The target is an F5/8 type C domain-containing protein from the owl limpet, Lottia gigantea, and the sequence shown may be a single domain of it. The binding site is mostly loops, with a short helical stretch, and mixes charged and hydrophobic side chains.

Target sequence: MWLRPSCQESHDHMKGREDISTNIAFHKPTEMSSLLEAPYFSCRGVDGIFTNDSIMHTVDATTEWWCVDLEKTCNFREIILYNRNGSQDISNRMIGFELRISTSGKCDETTFNSTSLCYKDQQLTGQLVYNITDCNQVPSIQFLSRLIFISPKQNEFINFRELVVRI

The starting binder is a helical miniprotein of 86 residues: SLWLDYLLGSGDPELREAAAAFARRLAEVSEDAQDLFAAWFNATRSGRMSREAFEARMGDRLARLVGDDMIDQFREVLDILDRVEQ

Here is the predicted structure of the unmutated complex.
Amino acid sequence: MWLRPSCQESHDHMKGREDISTNIAFHKPTEMSSLLEAPYFSCRGVDGIFTNDSIMHTVDATTEWWCVDLEKTCNFREIILYNRNGSQDISNRMIGFELRISTSGKCDETTFNSTSLCYKDQQLTGQLVYNITDCNQVPSIQFLSRLIFISPKQNEFINFRELVVRI
Amino acid sequence: SLWLDYLLGSGDPELREAAAAFARRLAEVSEDAQDLFAAWFNATRSGRMSREAFEARMGDRLARLVGDDMIDQFREVLDILDRVEQ
């Protein structure tokens, strides 16, 4: 967090906020694999601002990821991903994205490479909002984690407004 | 965008002029193309990916969105920047 000074908790002009008290990802530590440019830092994905003014954004290398550390293992009721609100071409960047989980490690590349695949998008078009209520890829994997990784298909940007985690 | 502001604020007039011409053109292309040029600039400048690796991956995607002459124009901006920073 201190390495990303432009992602302030007291950003007094927050608009479009949801009820922060129900989102356990709010202002939790984040990292991502790369940065397109300032101010699209990783903490934009959990800053409580749901407008396009506050998106996280990577470049489009072979494998990109974004990660939030909930700081403890949590059972999820729902994960809501608010995609970047742009043209259909922009929304389509999220086609085939993966949600990966781990109960140990850190938001880093080593941990990313050892995560469990929980959810994979199977929709044909990009959506503005994704609601995830279970792991659709491996029925034996519980919908719980400490770390949540979001990654796009290969050679694609990942960019979105907010990830909300409800328990 | 901050990467264009960096180029446009250069003390070198050749770089400023080339960047301004490119920026005017960049304003007219799709958001997808704009993000690809930003990715190209920032990835190679940060050292996260070599310029050669990025260009090998980008050629087809960016060429489908803009003309080869615009890609060449961007390469010229990067070449000028490299000379200025040496």
């Amino acid at each position: 967090m201190w390495l990303r000074p432009s992602c302030q908790e007291s950003h007094d002009h927050m608009k479009g906020r949801e009820d922060i008290s129900t989102n356990i990802a709010f202002h939790k530590p984040t990292e991502m694999s790369s940065l397109l440019e300032a101010p699209y830092f990783s903490c934009r994905g959990v800053d409580g601002i749901f407008t396009n003014d506050s998106i996280m954004h990577t470049v489009d290398a072979t494998t990109e990821w974004w990660c939030v550390d909930l700081e403890k293992t949590c059972n999820f009721r729902e994960i809501i991903l608010y995609n970047r609100n742009g043209s259909q071409d922009i929304s389509n960047r999220m086609i085939g994205f993966e949600l990966r989980i781990s109960t140990s490690g850190k938001c880093d590349e080593t941990t990313f490479n050892s995560t469990s695949l929980c959810y994979k998008d199977q929709q044909l078009t990009g959506q503005l909002v994704y609601n995830i209520t279970d792991c659709n890829q491996v029925p034996s994997i519980q919908f719980l984690s400490r770390l949540i990784f979001i990654s796009p298909k290969q050679n694609e940007f990942i960019n979105f407004r907010e990830l909300v985690v409800r328990i | 965008s901050l990467w264009l502001d960096y180029l446009l604020g250069s003390g070198d007039p050749e770089l400023r002029e080339a960047a301004a011409a490119f920026a005017r053109r960049l304003a007219e292309v799709s958001e997808d193309a704009q993000d690809l040029f930003a990715a190209w600039f920032n990835a190679t400048r940060s050292g996260r990916m070599s310029r050669e690796a990025f260009e090998a991956r980008m050629g087809d995607r960016l060429a489908r969105l803009v003309g080869d002459d615009m890609i060449d124009q961007f390469r010229e901006v990067l070449d000028i920047l490299d000379r200025v920073e040496q």

All structures and outcomes here are computed, with each effect judged by comparing predicted interfaces. Every replacement is made in the binder, on the best version so far, called the working design.

Problem: Gly9, in the first helix, has no regular contact with the target. What does p.Gly9Ser do?

Solution: Predicted binding is essentially unchanged, and the working design stays. The variant cannot be placed confidently on the target, so its contacts are unknown.

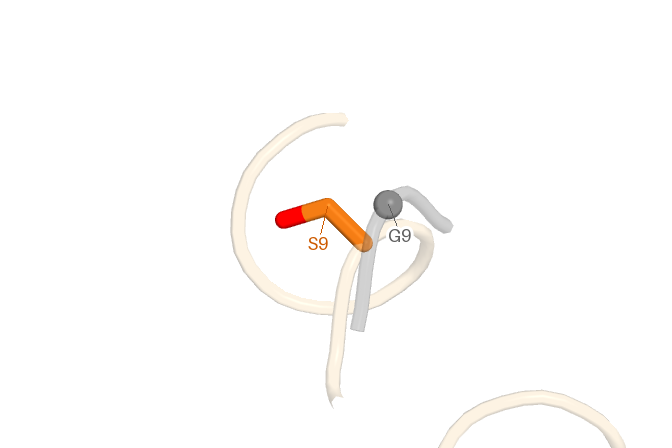
Close-up of p.Gly9Ser with no target residue in range; in these views old side chains are gray, new ones orange and target residues blue. Dashes in these pictures mark polar contacts in a single prediction; the text follows the consensus of the predictions, so the two can differ.

Problem: Glu28, in the second helix, also lacks a lasting target contact. How does p.Glu28Gly fare?

Solution: It performs about the same in silico and is not kept. Again, the modelled complex is too uncertain to interpret.

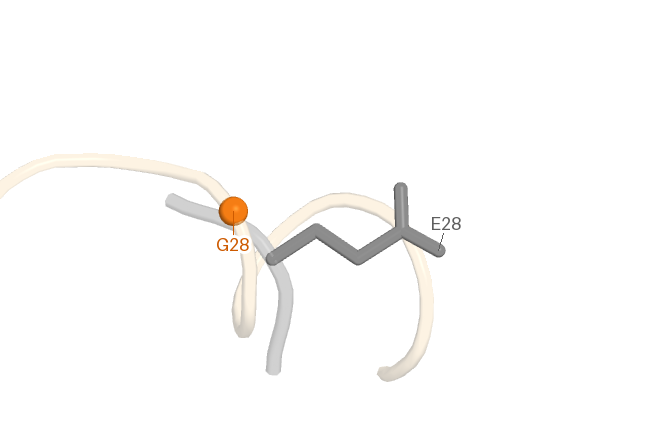
Close-up of p.Glu28Gly, with no target residue in range.

Problem: What happens with p.Leu4Ile, p.Leu65Ala and p.Glu76Arg together? These residues lie in the first, fourth and fifth helices, and none engages the target.

Solution: Predicted binding is improved, and this becomes the working design. The new side chains make no lasting target contacts either, but binder Ser1 gains a hydrogen bond to target Glu37. The effect may be indirect, and no single replacement can take the credit.

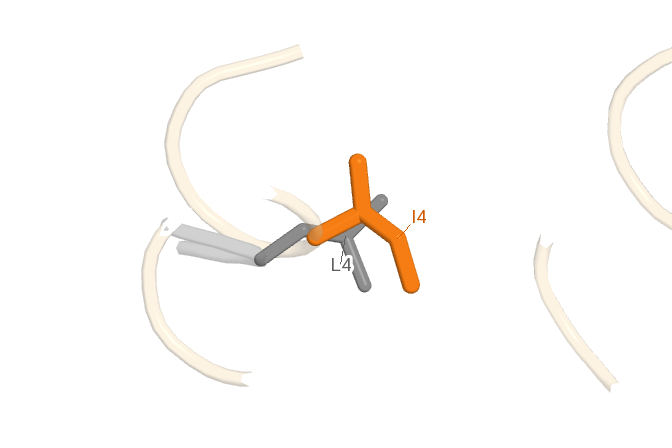
Close-up of p.Leu4Ile, with no target residue in range.

Problem: In the third helix, Asp35 forms salt bridges with target Arg84 and Arg93, hydrogen-bonds to His57 and packs against Arg93 and Phe157. Binder Ala39 rests on target Val59 and Phe157. In the fourth helix, Arg61 pairs with target Asp60 and Glu156, bonds to the Asn155 backbone and lies near the like-charged Arg93. What follows from p.Asp35Leu, p.Ala39Lys and p.Arg61Asn?

Solution: Predicted binding is sharply reduced, and the design is dropped. No reliable binding arrangement emerges. Losing charge pairs could be responsible, as could forcing a long, charged lysine against hydrophobic residues.

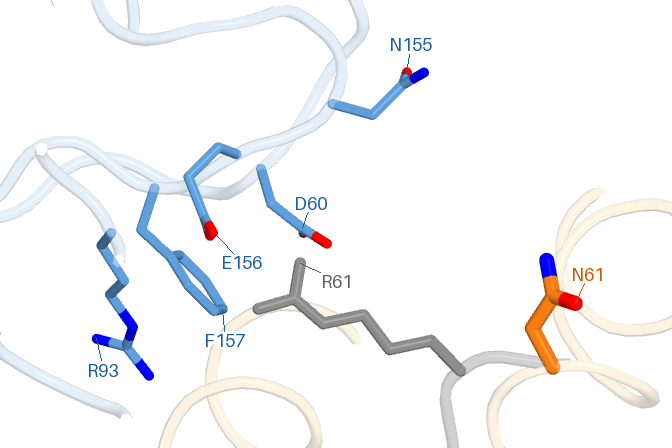
Close-up of p.Arg61Asn, overlaid on the earlier pose, with target Asp60, Arg93, Asn155, Glu156 and Phe157.

Problem: Asp32, in the third helix, forms a salt bridge with target Arg93 but sits near the negative Glu156. What is the effect of p.Asp32Leu?

Solution: The design underperforms heavily in silico and is set aside, with no dependable model of the complex. Leucine is uncharged, so the attraction to Arg93 probably matters more than any repulsion from Glu156.

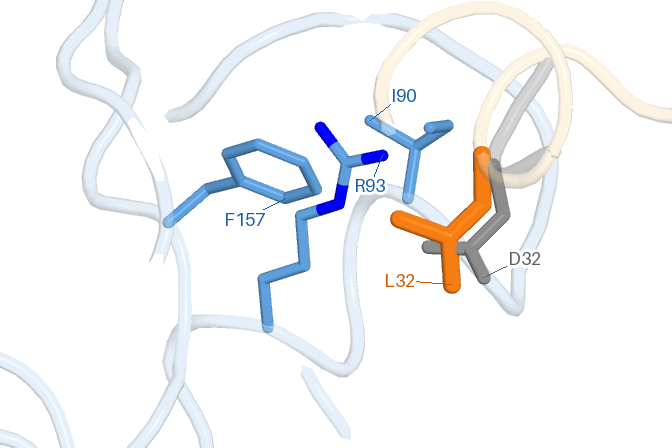
Close-up of p.Asp32Leu, overlaid on the earlier pose, with target Ile90, Arg93 and Phe157.

Problem: Met58, in the fourth helix, lies against target Asp60. How does p.Met58Phe compare?

Solution: Predicted binding is reduced, so methionine stays. Phenylalanine still touches Asp60, and binder Arg57 adds packing and a hydrogen bond with target Thr62. These contacts do not explain the decline, though a rigid ring may fit less well than a flexible chain.

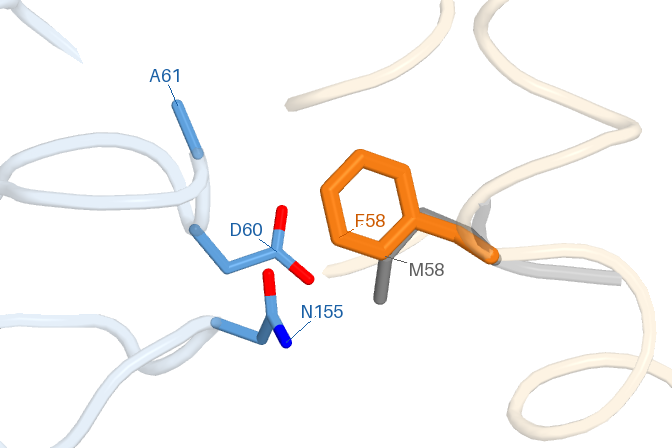
Close-up of p.Met58Phe with target Asp60, Ala61 and Asn155.

Problem: Asp35 touches the target's aromatic Phe157 as well as His57, Arg84 and Arg93. What does p.Asp35Phe do alone?

Solution: Predicted binding is greatly reduced, and the replacement is discarded. The binder's position becomes uncertain. A bulky ring offers neither the negative charge nor the hydrogen-bonding oxygens that this spot appears to need.

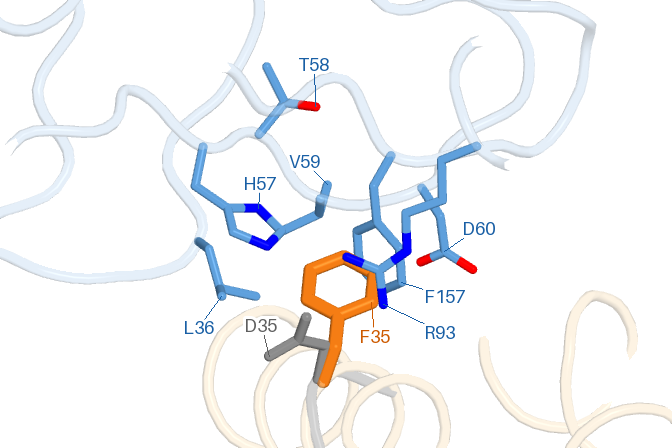
Close-up of p.Asp35Phe, overlaid on the earlier pose, with target Leu36, His57, Thr58, Val59, Asp60, Arg93 and Phe157.

Problem: Returning to Asp32 and its salt bridge with target Arg93, how does p.Asp32Tyr fare?

Solution: It underperforms by a wide margin in silico and is not kept. No trustworthy complex is predicted. Tyrosine can hydrogen-bond, but like leucine it is neutral and larger than aspartate, which again suggests that a compact acid suits this position.

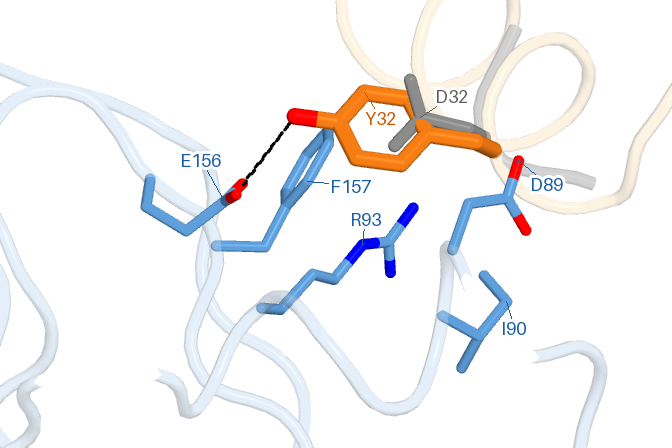
Close-up of p.Asp32Tyr with target Asp89, Ile90, Arg93, Glu156 and Phe157.

Problem: Asp35 pairs with the target's arginines, Asn42 in the same helix hydrogen-bonds to the backbone of target Leu36, and the binder's loop residue Arg48 grazes target Ser34 and Val59. What comes of p.Asp35Ser, p.Asn42Phe and p.Arg48Asn?

Solution: Predicted binding is much reduced, leaving the working design in place. The variant has no convincing placement. Serine lacks the charge and phenylalanine cannot make asparagine's hydrogen bond, but the individual effects cannot be separated.

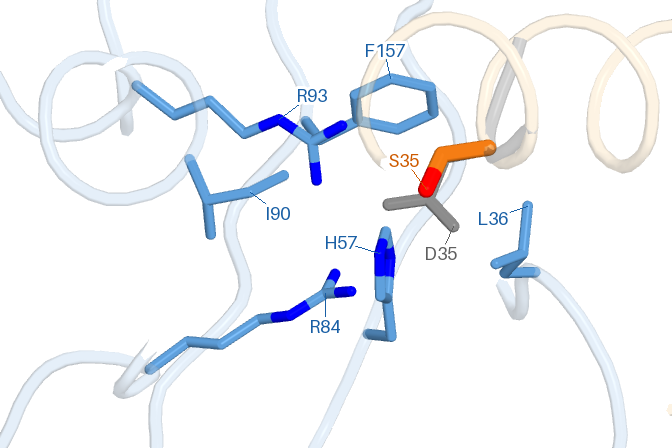
Close-up of p.Asp35Ser, overlaid on the earlier pose, with target Leu36, His57, Arg84, Ile90, Arg93 and Phe157.

Problem: Trp40 belongs to the third helix but has no persistent target contact. What does p.Trp40Tyr change?

Solution: It outperforms the working design in silico and takes its place. Tyr40 does not engage the target either. Binder Met58 gains packing against target Asn155, while binder Arg61 loses its salt bridge with Asp60. The smaller ring may let the helices settle differently.

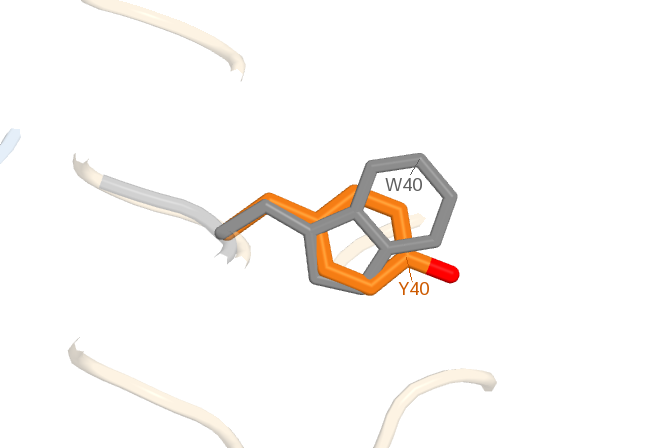
Close-up of p.Trp40Tyr, with no target residue in range.

Problem: Gly9, Ala53 and Leu81, in the first, fourth and fifth helices, make no regular target contacts. What about combining p.Gly9Ser, p.Ala53Asp and p.Leu81Ala?

Solution: Predicted binding is improved, and all three carry forward, though none engages the target. The backbone of binder Trp3 now hydrogen-bonds to target Glu37, and binder Arg48 bonds to the Ser33 backbone and packs against Ser34. Binder Arg61 loses its bond to the Asn155 backbone. The serine made no difference alone earlier, so the gain may come from its companions or the altered background.

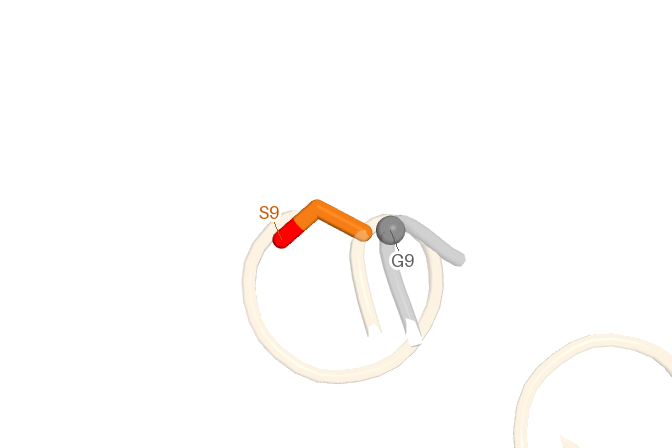
Close-up of p.Gly9Ser, with no target residue in range.

Problem: In the fourth helix, Phe54 just brushes target Asp60. Binder Arg57 hydrogen-bonds to the Asp60 backbone and to Asn155, and leans on target Ala61. What do p.Phe54Gly and p.Arg57Ile do?

Solution: The design underperforms severely in silico and is dropped. Its contacts cannot be read with confidence. Isoleucine's side chain cannot hydrogen-bond, and glycine may loosen the helix and its packing, so either could be at fault.

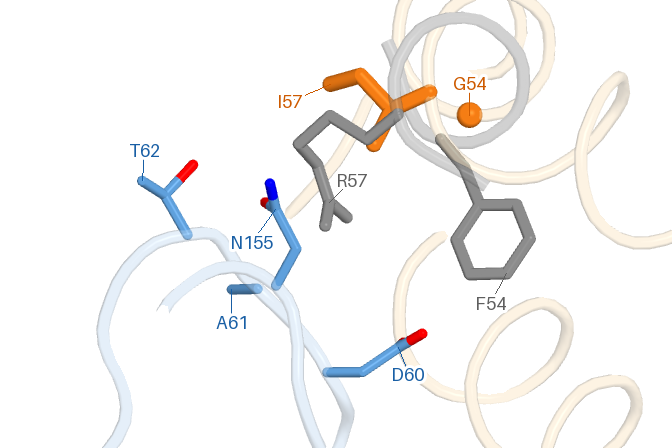
Close-up of p.Arg57Ile and p.Phe54Gly, overlaid on the earlier pose, with target Asp60, Ala61, Thr62 and Asn155.

Problem: Binder Asp35 meets target His57, Arg84, Arg93 and Phe157; binder Asn42 bonds to and packs against target Leu36; and binder Arg57 meets target Asp60, Ala61 and Asn155. How do p.Asp35Asn, p.Asn42Trp and p.Arg57Phe fare?

Solution: Predicted binding is drastically reduced, and none is kept. No credible complex results. Asparagine keeps aspartate's shape without its charge, which fits the other losses at position 35, although the new aromatic rings could also disrupt the interface.

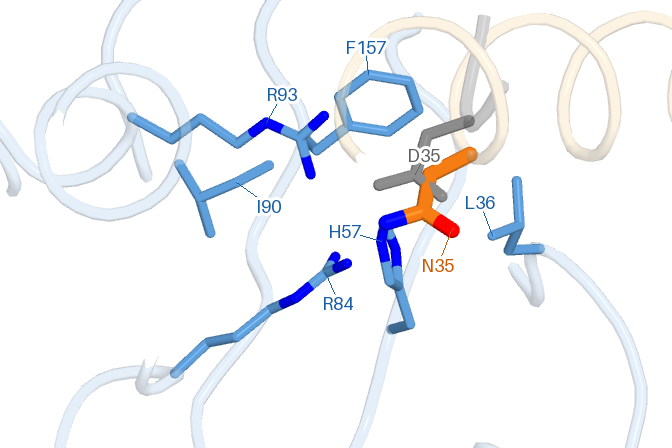
Close-up of p.Asp35Asn, overlaid on the earlier pose, with target Leu36, His57, Arg84, Ile90, Arg93 and Phe157.

Problem: Glu28 still has no lasting target contact. What does p.Glu28Gly do in the current working design?

Solution: This time predicted binding is improved, and the replacement is kept. Gly28 gains no contact that would explain it. Since the same change was neutral earlier, its effect seems to depend on the surrounding sequence.

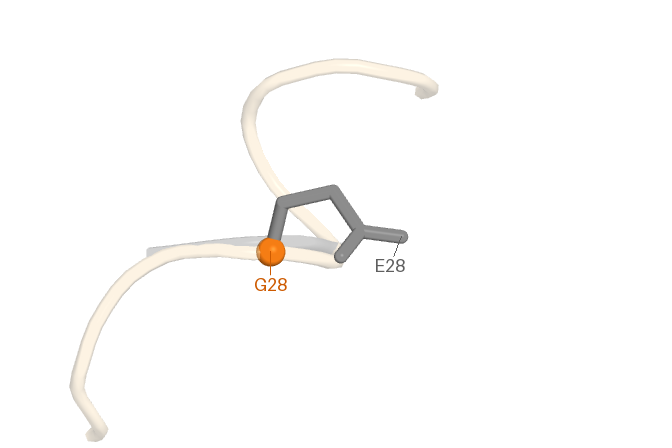
Close-up of p.Glu28Gly, with no target residue in range.

Problem: Leu2, in the first helix, packs against target Ala38 and hydrogen-bonds through its backbone to Glu37. Leu26, in the second helix, has no regular target contact. What follows from p.Leu2Val and p.Leu26Asp?

Solution: The pair outperforms the working design in silico and is adopted. Val2 keeps the backbone bond and now packs against Glu37 instead of Ala38, while Asp26 does not engage the target. The shorter valine may fit this edge better, but neither replacement is tested alone.

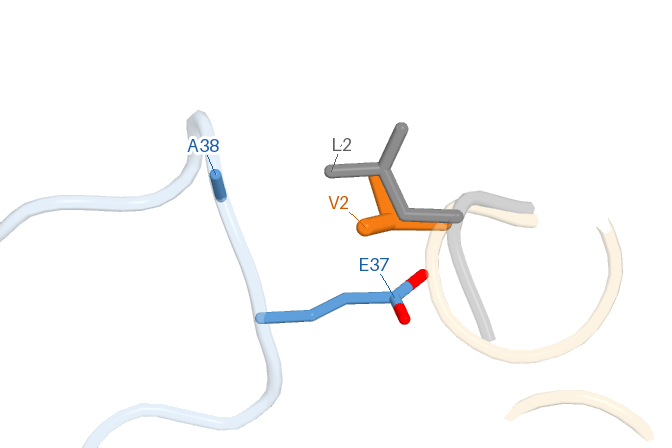
Close-up of p.Leu2Val with target Glu37 and Ala38.

This design is the overall best, with a confidently modelled interface and predicted binding far better than at the start.

Final sequence: SVWIDYLLSSGDPELREAAAAFARRDAGVSEDAQDLFAAYFNATRSGRMSREDFEARMGDRLARAVGDDMIDQFRRVLDIADRVEQ

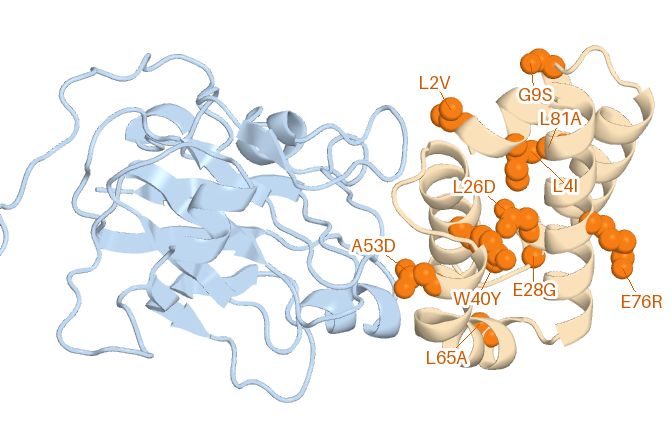
The final complex, with the target pale blue, the binder pale orange and side chains that differ from the start as orange spheres.

For this target, the predictions favor an acidic face on the binder's third helix. Asp32 pairs with target Arg93, and Asp35 with Arg84, Arg93 and His57; both fare badly when replaced alone. Glu31 also pairs with Arg84 but is untested. Beside them, binder Leu36, Ala39 and Ala43 supply nonpolar packing against the target's Val59 and Phe157 patch.

Around this center, the predictions favor methionine over phenylalanine at binder position 58. They also support keeping Asn42, Arg48, Arg57 and Arg61 for hydrogen bonds and salt bridges to the target's loops, although these are changed only in combinations. The backbone of binder Val2 and Trp3 holds target Glu37.

The changes to avoid are neutral or bulky side chains at positions 32 and 35 and, less certainly, hydrophobic ones at 42 and 57 or lysine at 39. The predicted gains come from preserving the central contacts while adjusting residues at the edge of the interface or away from it.